# Substitutions in a nanobody modelled against Listeria SecB

The target was the preprotein translocase subunit SecB from Listeria, possibly a single domain of it: MAAITFEDYFIEEAKYSRNKHFNPDTTDINLGTEFSAKINASNKEALVALNVVVGSLEDDNQPFFIEASIKGIFTFEDDEAQGISFDSYLKNNSVAILYPYIRSLVSDLTSRSNQFPAFYLPVINIAMYLEKDGRIEFNKN

The starting binder was a nanobody (VHH) of 113 residues: DVQLQASGGGSVQAGGSLRLSCVASQNIEMFALLGWYRQVPGSQRERVALIVRRNTKYAGSVEGRFTISRDNAKNSIYLQMNNLKPEDSAVYYCRAFYDDYYWGQGTQVTVSS

Structure prediction before any mutation:
Amino acid sequence: MAAITFEDYFIEEAKYSRNKHFNPDTTDINLGTEFSAKINASNKEALVALNVVVGSLEDDNQPFFIEASIKGIFTFEDDEAQGISFDSYLKNNSVAILYPYIRSLVSDLTSRSNQFPAFYLPVINIAMYLEKDGRIEFNKN
Amino acid sequence: DVQLQASGGGSVQAGGSLRLSCVASQNIEMFALLGWYRQVPGSQRERVALIVRRNTKYAGSVEGRFTISRDNAKNSIYLQMNNLKPEDSAVYYCRAFYDDYYWGQGTQVTVSS
Repeated sequence: MAAITFEDYFIEEAKYSRNKHFNPDTTDINLGTEFSAKINASNKEALVALNVVVGSLEDDNQPFFIEASIKGIFTFEDDEAQGISFDSYLKNNSVAILYPYIRSLVSDLTSRSNQFPAFYLPVINIAMYLEKDGRIEFNKN
Repeated sequence: DVQLQASGGGSVQAGGSLRLSCVASQNIEMFALLGWYRQVPGSQRERVALIVRRNTKYAGSVEGRFTISRDNAKNSIYLQMNNLKPEDSAVYYCRAFYDDYYWGQGTQVTVSS
């Protein structure tokens, strides 16, 4: 068992905007999604921000724009040899732990619009997605 | 940028009590982590007590003897240290963490036998 604890999370930003330029003739709507993460770690504590942007206000084939950000609080426990570094956990496990929460938030934002069905973020390996394109900003002091 | 000012250290006999205070230069209500750490010369700083939102955590060596608390109106964090032991002697630091790390100046605690 990892010696690292997910303590809690909170919402940093939750924004939904209808794209009033949306072309109503658009058929196969394919919402763009982009994720990023920012990790601030020190000693045995870290804040992990997971961010997502869905849609656009500048593409008339996108019906809305969502900007969402959550932060997770993680601590590393003393006196346990695990073989998994805190840094590796933060880049991989922490974002995977946070993903369902931001997925739920996005779903809530779209469903509460009362104009579009709930949008569910894809089932993906979020850690691999973030690492592949260098989407993690990691700050350690 | 947050400034933290720790105070309340001193010398006490084993079994005694001290209360440490830490005053922040800005509102602490929004901070994700607030805590107390201690350091013996030649060692790394070690976590003593932590407030994570509304929950608290303690190092095993101080659990039941130390109590961390906060007063948001005074932008202050406290550490009540009871039944002090010589091994509790250290420089104590307060810490706050919101989006970056902030440390206070240390305050010396010395517990004599």

Residues are numbered sequentially along each chain, without an antibody numbering scheme. All structures and binding effects were predicted by computer, and none was measured.

The site lay mostly on strands of the target. Its nonpolar residues included Phe10, Leu47 and Ile73, with acidic Glu7, Asp8 and Glu45, basic Lys38 and Lys71, and polar Asn40 and Ser42 nearby. In the starting binder, CDR1 lay against Leu47, Ile73 and Glu45, CDR2 faced Glu7 and Asp8, and CDR3 ran along the stretch from Asn40 to Leu47. Framework residues Tyr37 and Arg47 of the binder also reached the target's Glu45.

Each candidate was built from the running best and compared with it.

## D99E

D99E, in CDR3, improved predicted binding. The binder's Asp99 had made a backbone hydrogen bond to the target's Asn40, whereas Glu99 formed salt bridges with the target's Lys38 and Lys71. Glutamate carries the same charge on a side chain one methylene longer, which probably brought the lysines within reach. This candidate became the running best.

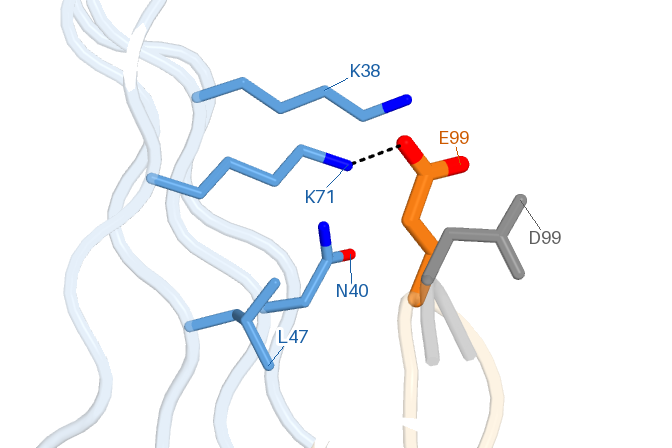
D99E near the target's Lys38, Asn40 and Lys71, with the old side chain in gray, the new one in orange and target residues in blue. These views use one predicted model apiece and draw its polar contacts as dashes; the description keeps to bonds found in a majority of the models.

## L33Q and R95H

The candidate combining L33Q in CDR1 with R95H in CDR3 ranked worse. The binder's Gln33 still lay against the target's Glu45 and Ile73, but placed a polar amide beside a hydrocarbon side chain. His95 hydrogen-bonded to the target's Glu45, losing the arginine's salt bridge there and its hydrogen bonds to Ser42. Either change could have been responsible, and neither was kept.

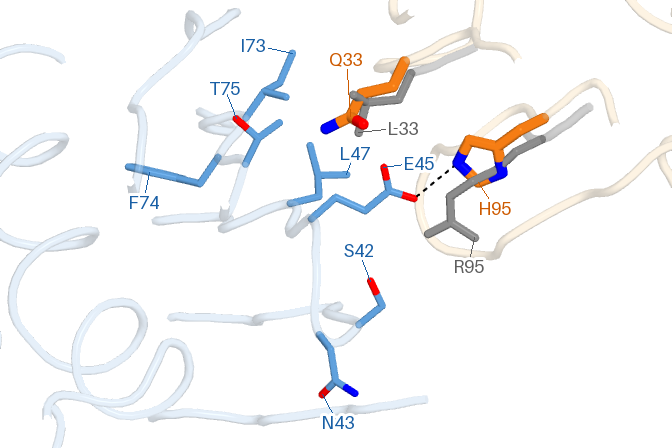
L33Q and R95H, with the target's Ser42, Glu45 and Ile73.

## F97L

With F97L in CDR3, computed binding went down. The binder's Phe97 had spread across the target's Asn40, Ala41, Glu45, Ala46 and Leu47, while the leucine reached only Leu47. The neighbouring binder residue, Tyr98, lost contacts too. A branched aliphatic side chain apparently could not cover the surface that the flat ring had, so Phe97 stayed.

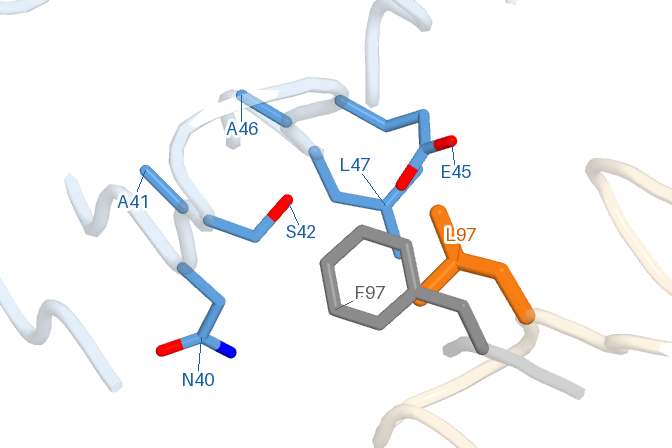
F97L beside the target's Asn40, Ala41, Glu45, Ala46 and Leu47.

## Y98G

Y98G, in CDR3, left predicted binding essentially unchanged. The binder's Tyr98 had rested against the target's Phe10, Leu47 and Lys71 and hydrogen-bonded to Glu12 and Lys71. Glycine only grazed Leu47. The contacts do not explain why losing so much cost so little, which is a reminder that a visible contact need not be a valuable one. The running best retained Tyr98.

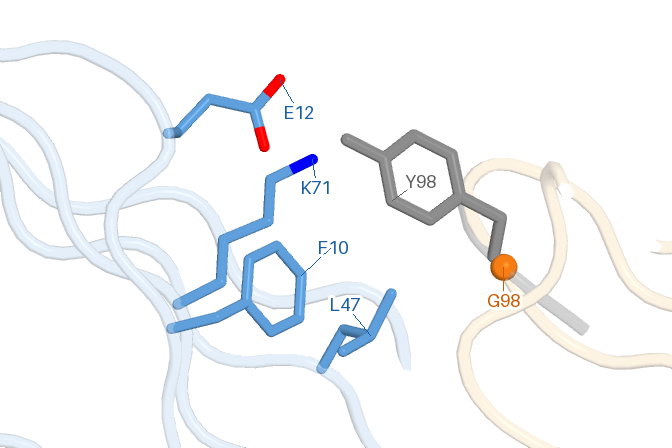
Y98G, with the target's Phe10, Glu12, Leu47 and Lys71.

## F97Y

F97Y came out behind in the prediction. The added hydroxyl made the binder's residue 97 more polar, and the tyrosine hydrogen-bonded to the target's Asn40. It still touched Leu47 but no longer lay on Ala41, Glu45 or Ala46, and the binder's Tyr98 again lost contacts. As with leucine, reduced coverage of this patch was the likely cost. The substitution was discarded.

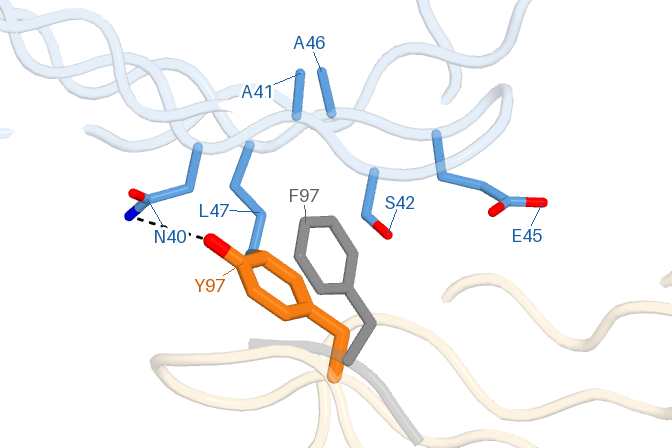
F97Y and the target's Asn40, Ala41, Glu45, Ala46 and Leu47.

## A32K and Y101I

Together, A32K in CDR1 and Y101I in CDR3 ranked far worse. The binder's Ala32 had sat on the target's Leu47 and Ile73. Lys32 lay against Phe10 and Ile73 instead, and the binder's Val52 and Arg53 lost their hold on Ile73. A long, charged side chain may have crowded this nonpolar patch. However, Ile101 also traded the tyrosine's contact with the target's Asn141 for one with Asn40, so the loss could not be assigned to lysine alone. Both were dropped.

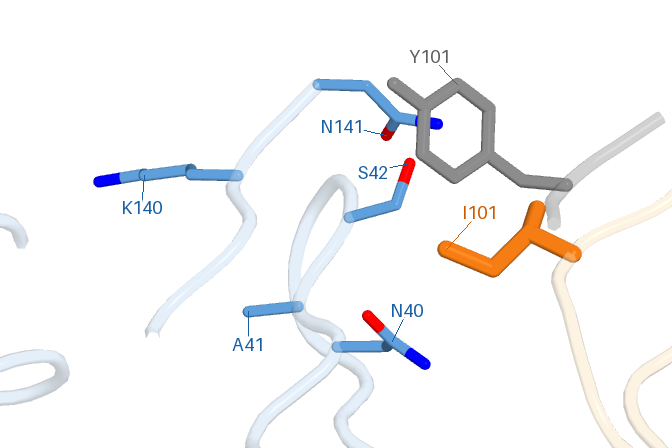
Y101I near the target's Asn40, Ser42 and Asn141.

## A32V and L33I

The CDR1 pair A32V and L33I was superior by the score. The binder's Val32 touched the target's Phe10 and Ile73, where alanine had touched Leu47 and Ile73. Ile33 kept the leucine's partners on the target, Glu45 and Ile73. Both new side chains are nonpolar and branched at the beta carbon, and they may have fitted more snugly around Ile73. Their separate contributions were unknown, and both entered the running best alongside Glu99.

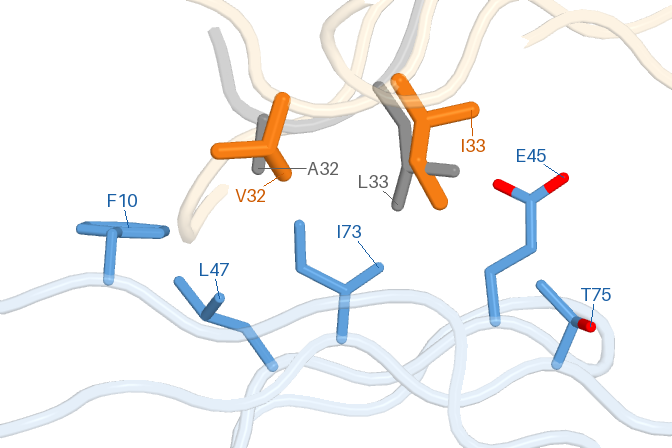
A32V and L33I, with the target's Phe10, Glu45, Leu47 and Ile73.

## V52Y

Predicted binding was reduced by V52Y in CDR2. Like valine, the binder's Tyr52 lay against the target's Glu7 and Ile73, and it added a hydrogen bond to Glu7 and contact with Asp8. Meanwhile the binder's Arg53 lost its packing against Asp8, and its Lys57 lost a hydrogen bond to the target's Thr75. The bulky ring may have gained its contacts at its neighbours' expense. Val52 remained.

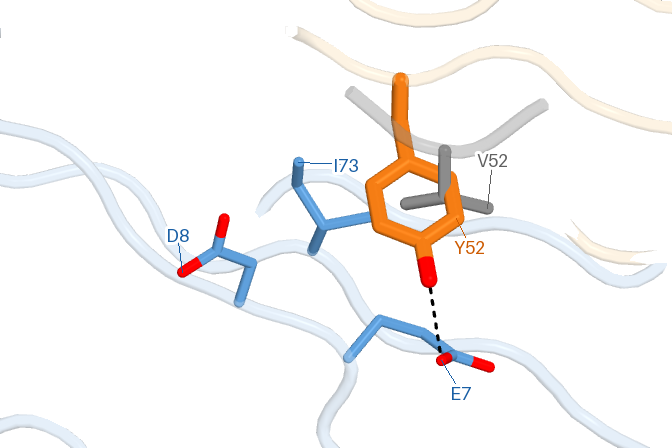
V52Y beside the target's Glu7, Asp8 and Ile73.

## R53Y and Y98F

R53Y in CDR2, combined with Y98F, was inferior by the score. The binder's Tyr53 covered the same target residues as arginine, Asp8, Phe10 and Ile73, but could not form the salt bridge to Asp8. Phe98, lacking the hydroxyl, lost the hydrogen bonds to the target's Glu12 and Lys71 and made no lasting contact. The earlier tolerance of glycine at 98 pointed tentatively toward position 53 as the cause. The pair was not carried forward.

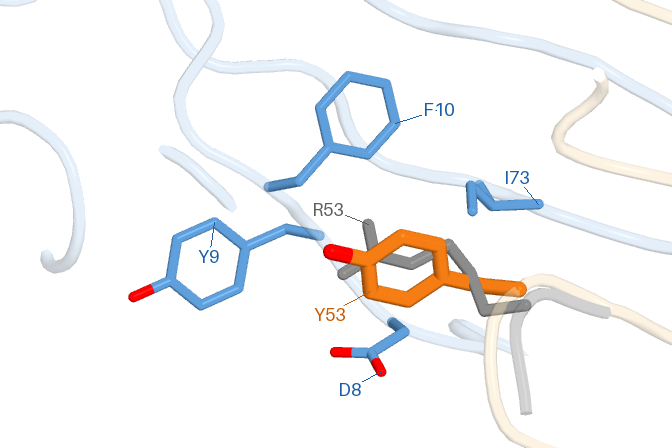
R53Y, with the target's Asp8, Phe10 and Ile73.

## Y98M and E99A

Computed binding went down sharply with Y98M and E99A in CDR3. The binder's Met98 made only a faint contact with the target's Leu47, and Ala99 had neither the length nor the charge to keep the salt bridge to the target's Lys71. Given the gain from D99E and the neutral result of Y98G, losing the carboxylate was the likelier cause, although methionine was not tested alone. The running best stood.

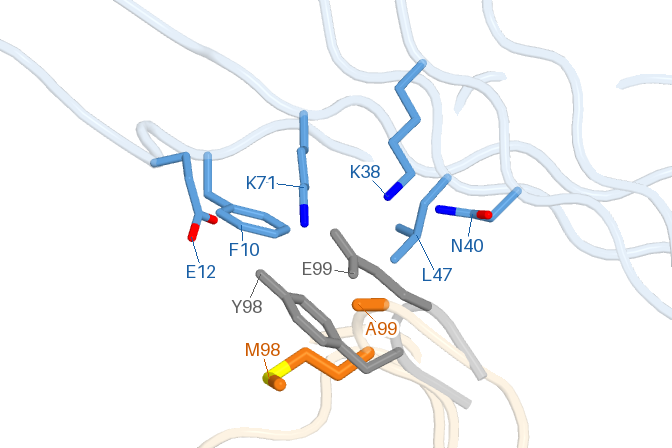
Y98M and E99A near the target's Glu12, Lys38, Leu47 and Lys71.

## R53S and R95Y

R53S with R95Y ranked about level with the running best. The binder's Ser53 hydrogen-bonded to the target's Asp8 but left Phe10 and Ile73. Tyr95 hydrogen-bonded to the target's Glu45 and gave up the bonds to Ser42. In each case a hydroxyl replaced a positive charge as the partner of a carboxylate, which may have compensated in part. These salt bridges thus appeared dispensable in this combination, but with no gain the arginines stayed.

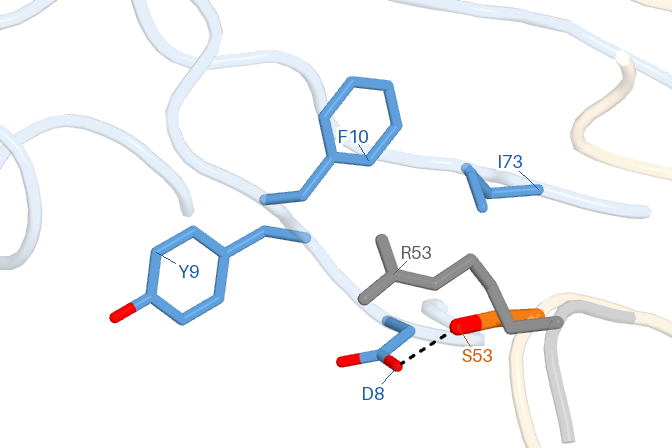
R53S and the target's Asp8, Phe10 and Ile73.

## I33N and R53W

The candidate carrying I33N and R53W came out behind in the prediction. The binder's Asn33 hydrogen-bonded to the target's Glu45 but lost contact with Ile73. Trp53 lay on the target's Asp8, Phe10 and Ile73 without the salt bridge, and the binder's Arg47 lost its own salt bridge to Glu45. A polar residue at 33 and an aromatic one at 53 had each appeared in an earlier losing pair, so both were suspect, though neither was isolated. Both were set aside.

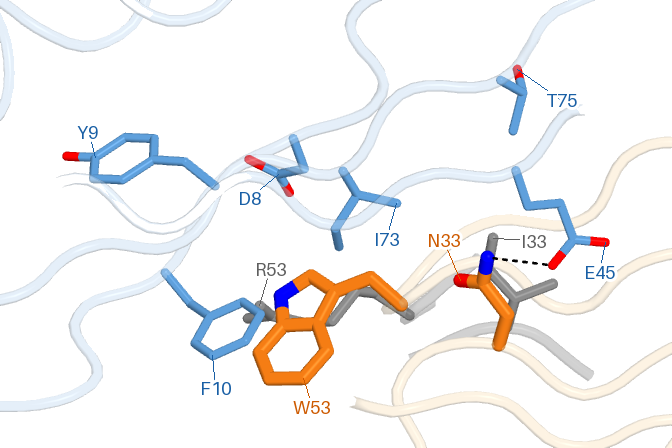
I33N and R53W, with the target's Asp8, Phe10, Glu45 and Ile73.

## N55K

N55K, in CDR2, made no appreciable difference to computed binding. The binder's Asn55 had no persistent contact, whereas Lys55 formed a salt bridge with the target's Glu7 and a hydrogen bond to its backbone. Ion pairs on a protein surface often yield little, because both partners must give up water and freedom of movement, and that may have applied here. Asn55 was retained.

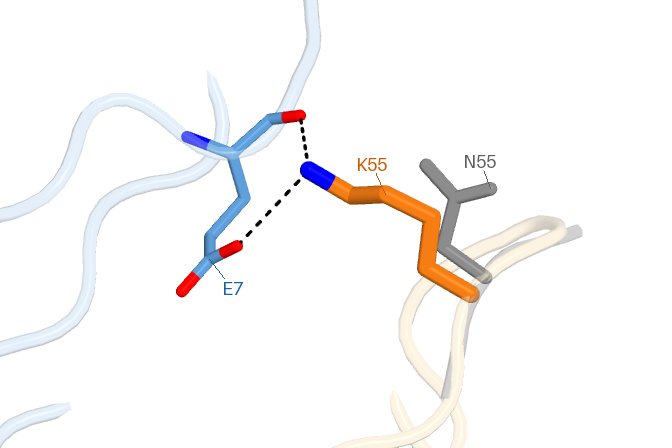
N55K beside the target's Glu7.

## D100G

With D100G in CDR3, computed binding went up. Neither aspartate nor glycine at this binder position held a contact with the target, and the binder's Arg47 lost its salt bridge to the target's Glu45, so the contacts did not account for the gain. Glycine might have eased the loop's conformation, or removing a negative charge might have helped against an acidic target. Gly100 joined the running best.

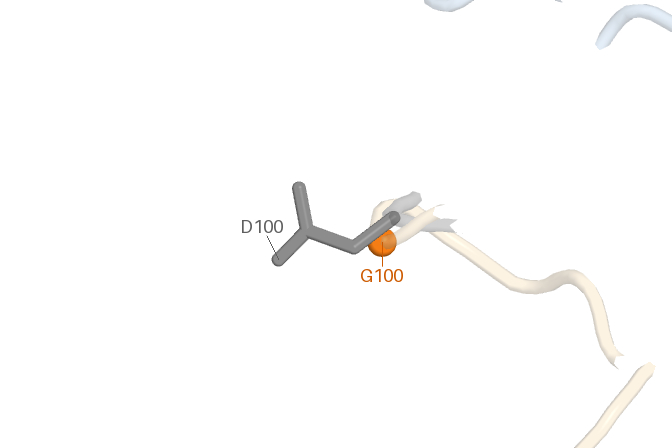
D100G, with no target residue close enough to be drawn.

## V52I

Predicted binding was about the same after V52I. The binder's Ile52 met the same target residues as valine, Glu7 and Ile73, and elsewhere its Glu99 regained a salt bridge to the target's Lys38. The position seemed to have room for an extra methylene, though it had not welcomed a tyrosine ring. The running best kept Val52.

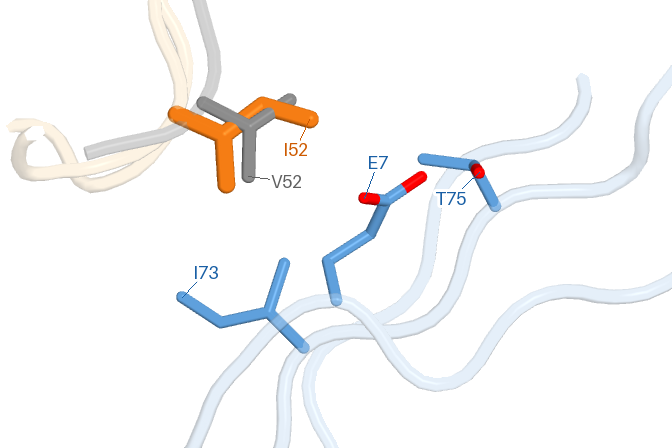
V52I, with the target's Glu7, Ile73 and Thr75.

## V52I and Y98G

Made together, V52I and Y98G improved predicted binding. The binder's Ile52 kept its contacts with the target's Glu7 and Ile73, while Gly98 gave up the hydrogen bonds to Glu12 and Lys71. Around them, the binder's Val32 gained the target's Leu47, Phe97 gained Ser42, and Glu99 paired with Lys38.

Each substitution had been neutral alone, although Y98G had been tested before the changes at 32, 33 and 100. In this setting, removing the tyrosine may have let CDR3 settle more closely, but the benefit was shown only with Ile52 present. Both were carried forward.

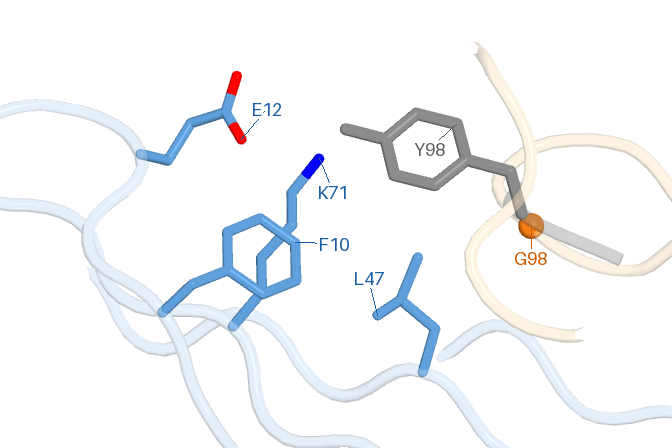
Y98G near the target's Phe10, Glu12, Leu47 and Lys71.

## Y101H

Y101H, in CDR3, ranked neither better nor worse. The binder's His101 lay against the target's Ser42 and Asn141, as tyrosine had, and added a hydrogen bond to Ser42. Either polar ring seemed to suit this polar part of the site, and Tyr101 was left in place.

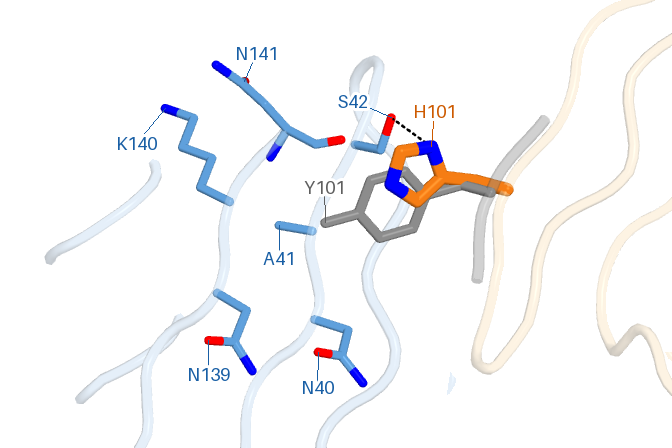
Y101H, with the target's Ser42 and Asn141.

## I52V and F97G

I52V combined with F97G greatly reduced predicted binding. The binder's Val52 preserved the contacts with the target's Glu7 and Ile73. Gly97, however, lost all of the ring's packing on the target's Ala41, Ser42, Glu45, Ala46 and Leu47. Since valine and isoleucine had been nearly interchangeable earlier, and other replacements of Phe97 had ranked worse, the missing ring was probably the main cause. The candidate was not kept.

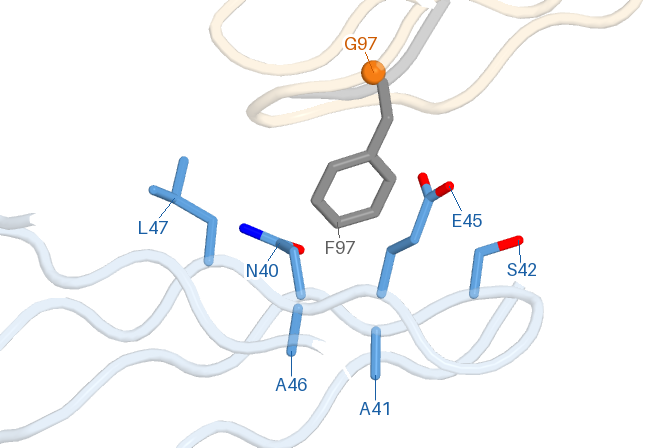
F97G beside the target's Ala41, Ser42, Glu45, Ala46 and Leu47.

## The final design and the target's preferences

The best design overall carried A32V, L33I, V52I, Y98G, D99E and D100G. It ranked far better than the start, and its interface was predicted with confidence.

Its sequence was: DVQLQASGGGSVQAGGSLRLSCVASQNIEMFVILGWYRQVPGSQRERVALIIRRNTKYAGSVEGRFTISRDNAKNSIYLQMNNLKPEDSAVYYCRAFGEGYYWGQGTQVTVSS

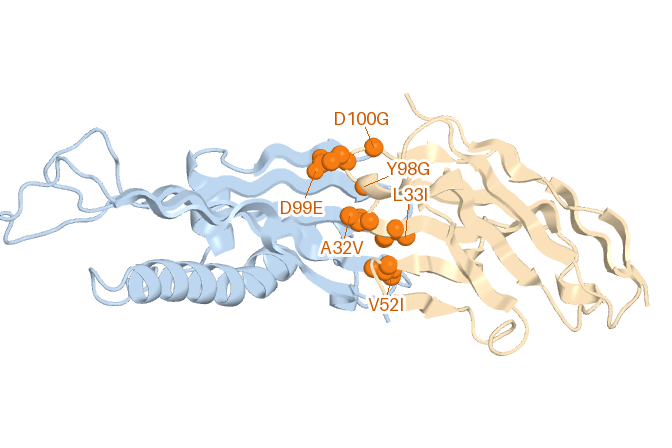
The final complex, with the target in pale blue, the binder in pale orange and the side chains that differ from the start as orange spheres.

The predictions favored two CDR3 side chains most clearly. One was phenylalanine at binder position 97, lying across the target's Ala41 to Leu47 stretch, where leucine and tyrosine were poorer substitutes. The other was glutamate at 99, long enough to reach the target's Lys38 and Lys71. Glycine was favored beside them at 100 and, together with Ile52, at 98.

Around the target's Phe10, Leu47 and Ile73, the predictions favored modest, branched, nonpolar side chains: the binder's Val32, Ile33 and Ile52. The binder's Arg53 and Arg95 complemented the target's Asp8 and Glu45, although a serine and tyrosine pair served about as well. Position 101 accepted tyrosine or histidine.

The predictions argued against replacing the binder's Phe97 or putting tyrosine at 52. On the weaker evidence of paired substitutions, they also discouraged lysine at 32, polar amides at 33, aromatic rings at 53 and loss of the charge at 99. A new hydrogen bond or salt bridge did not reliably improve computed binding, especially when it came at the cost of existing packing.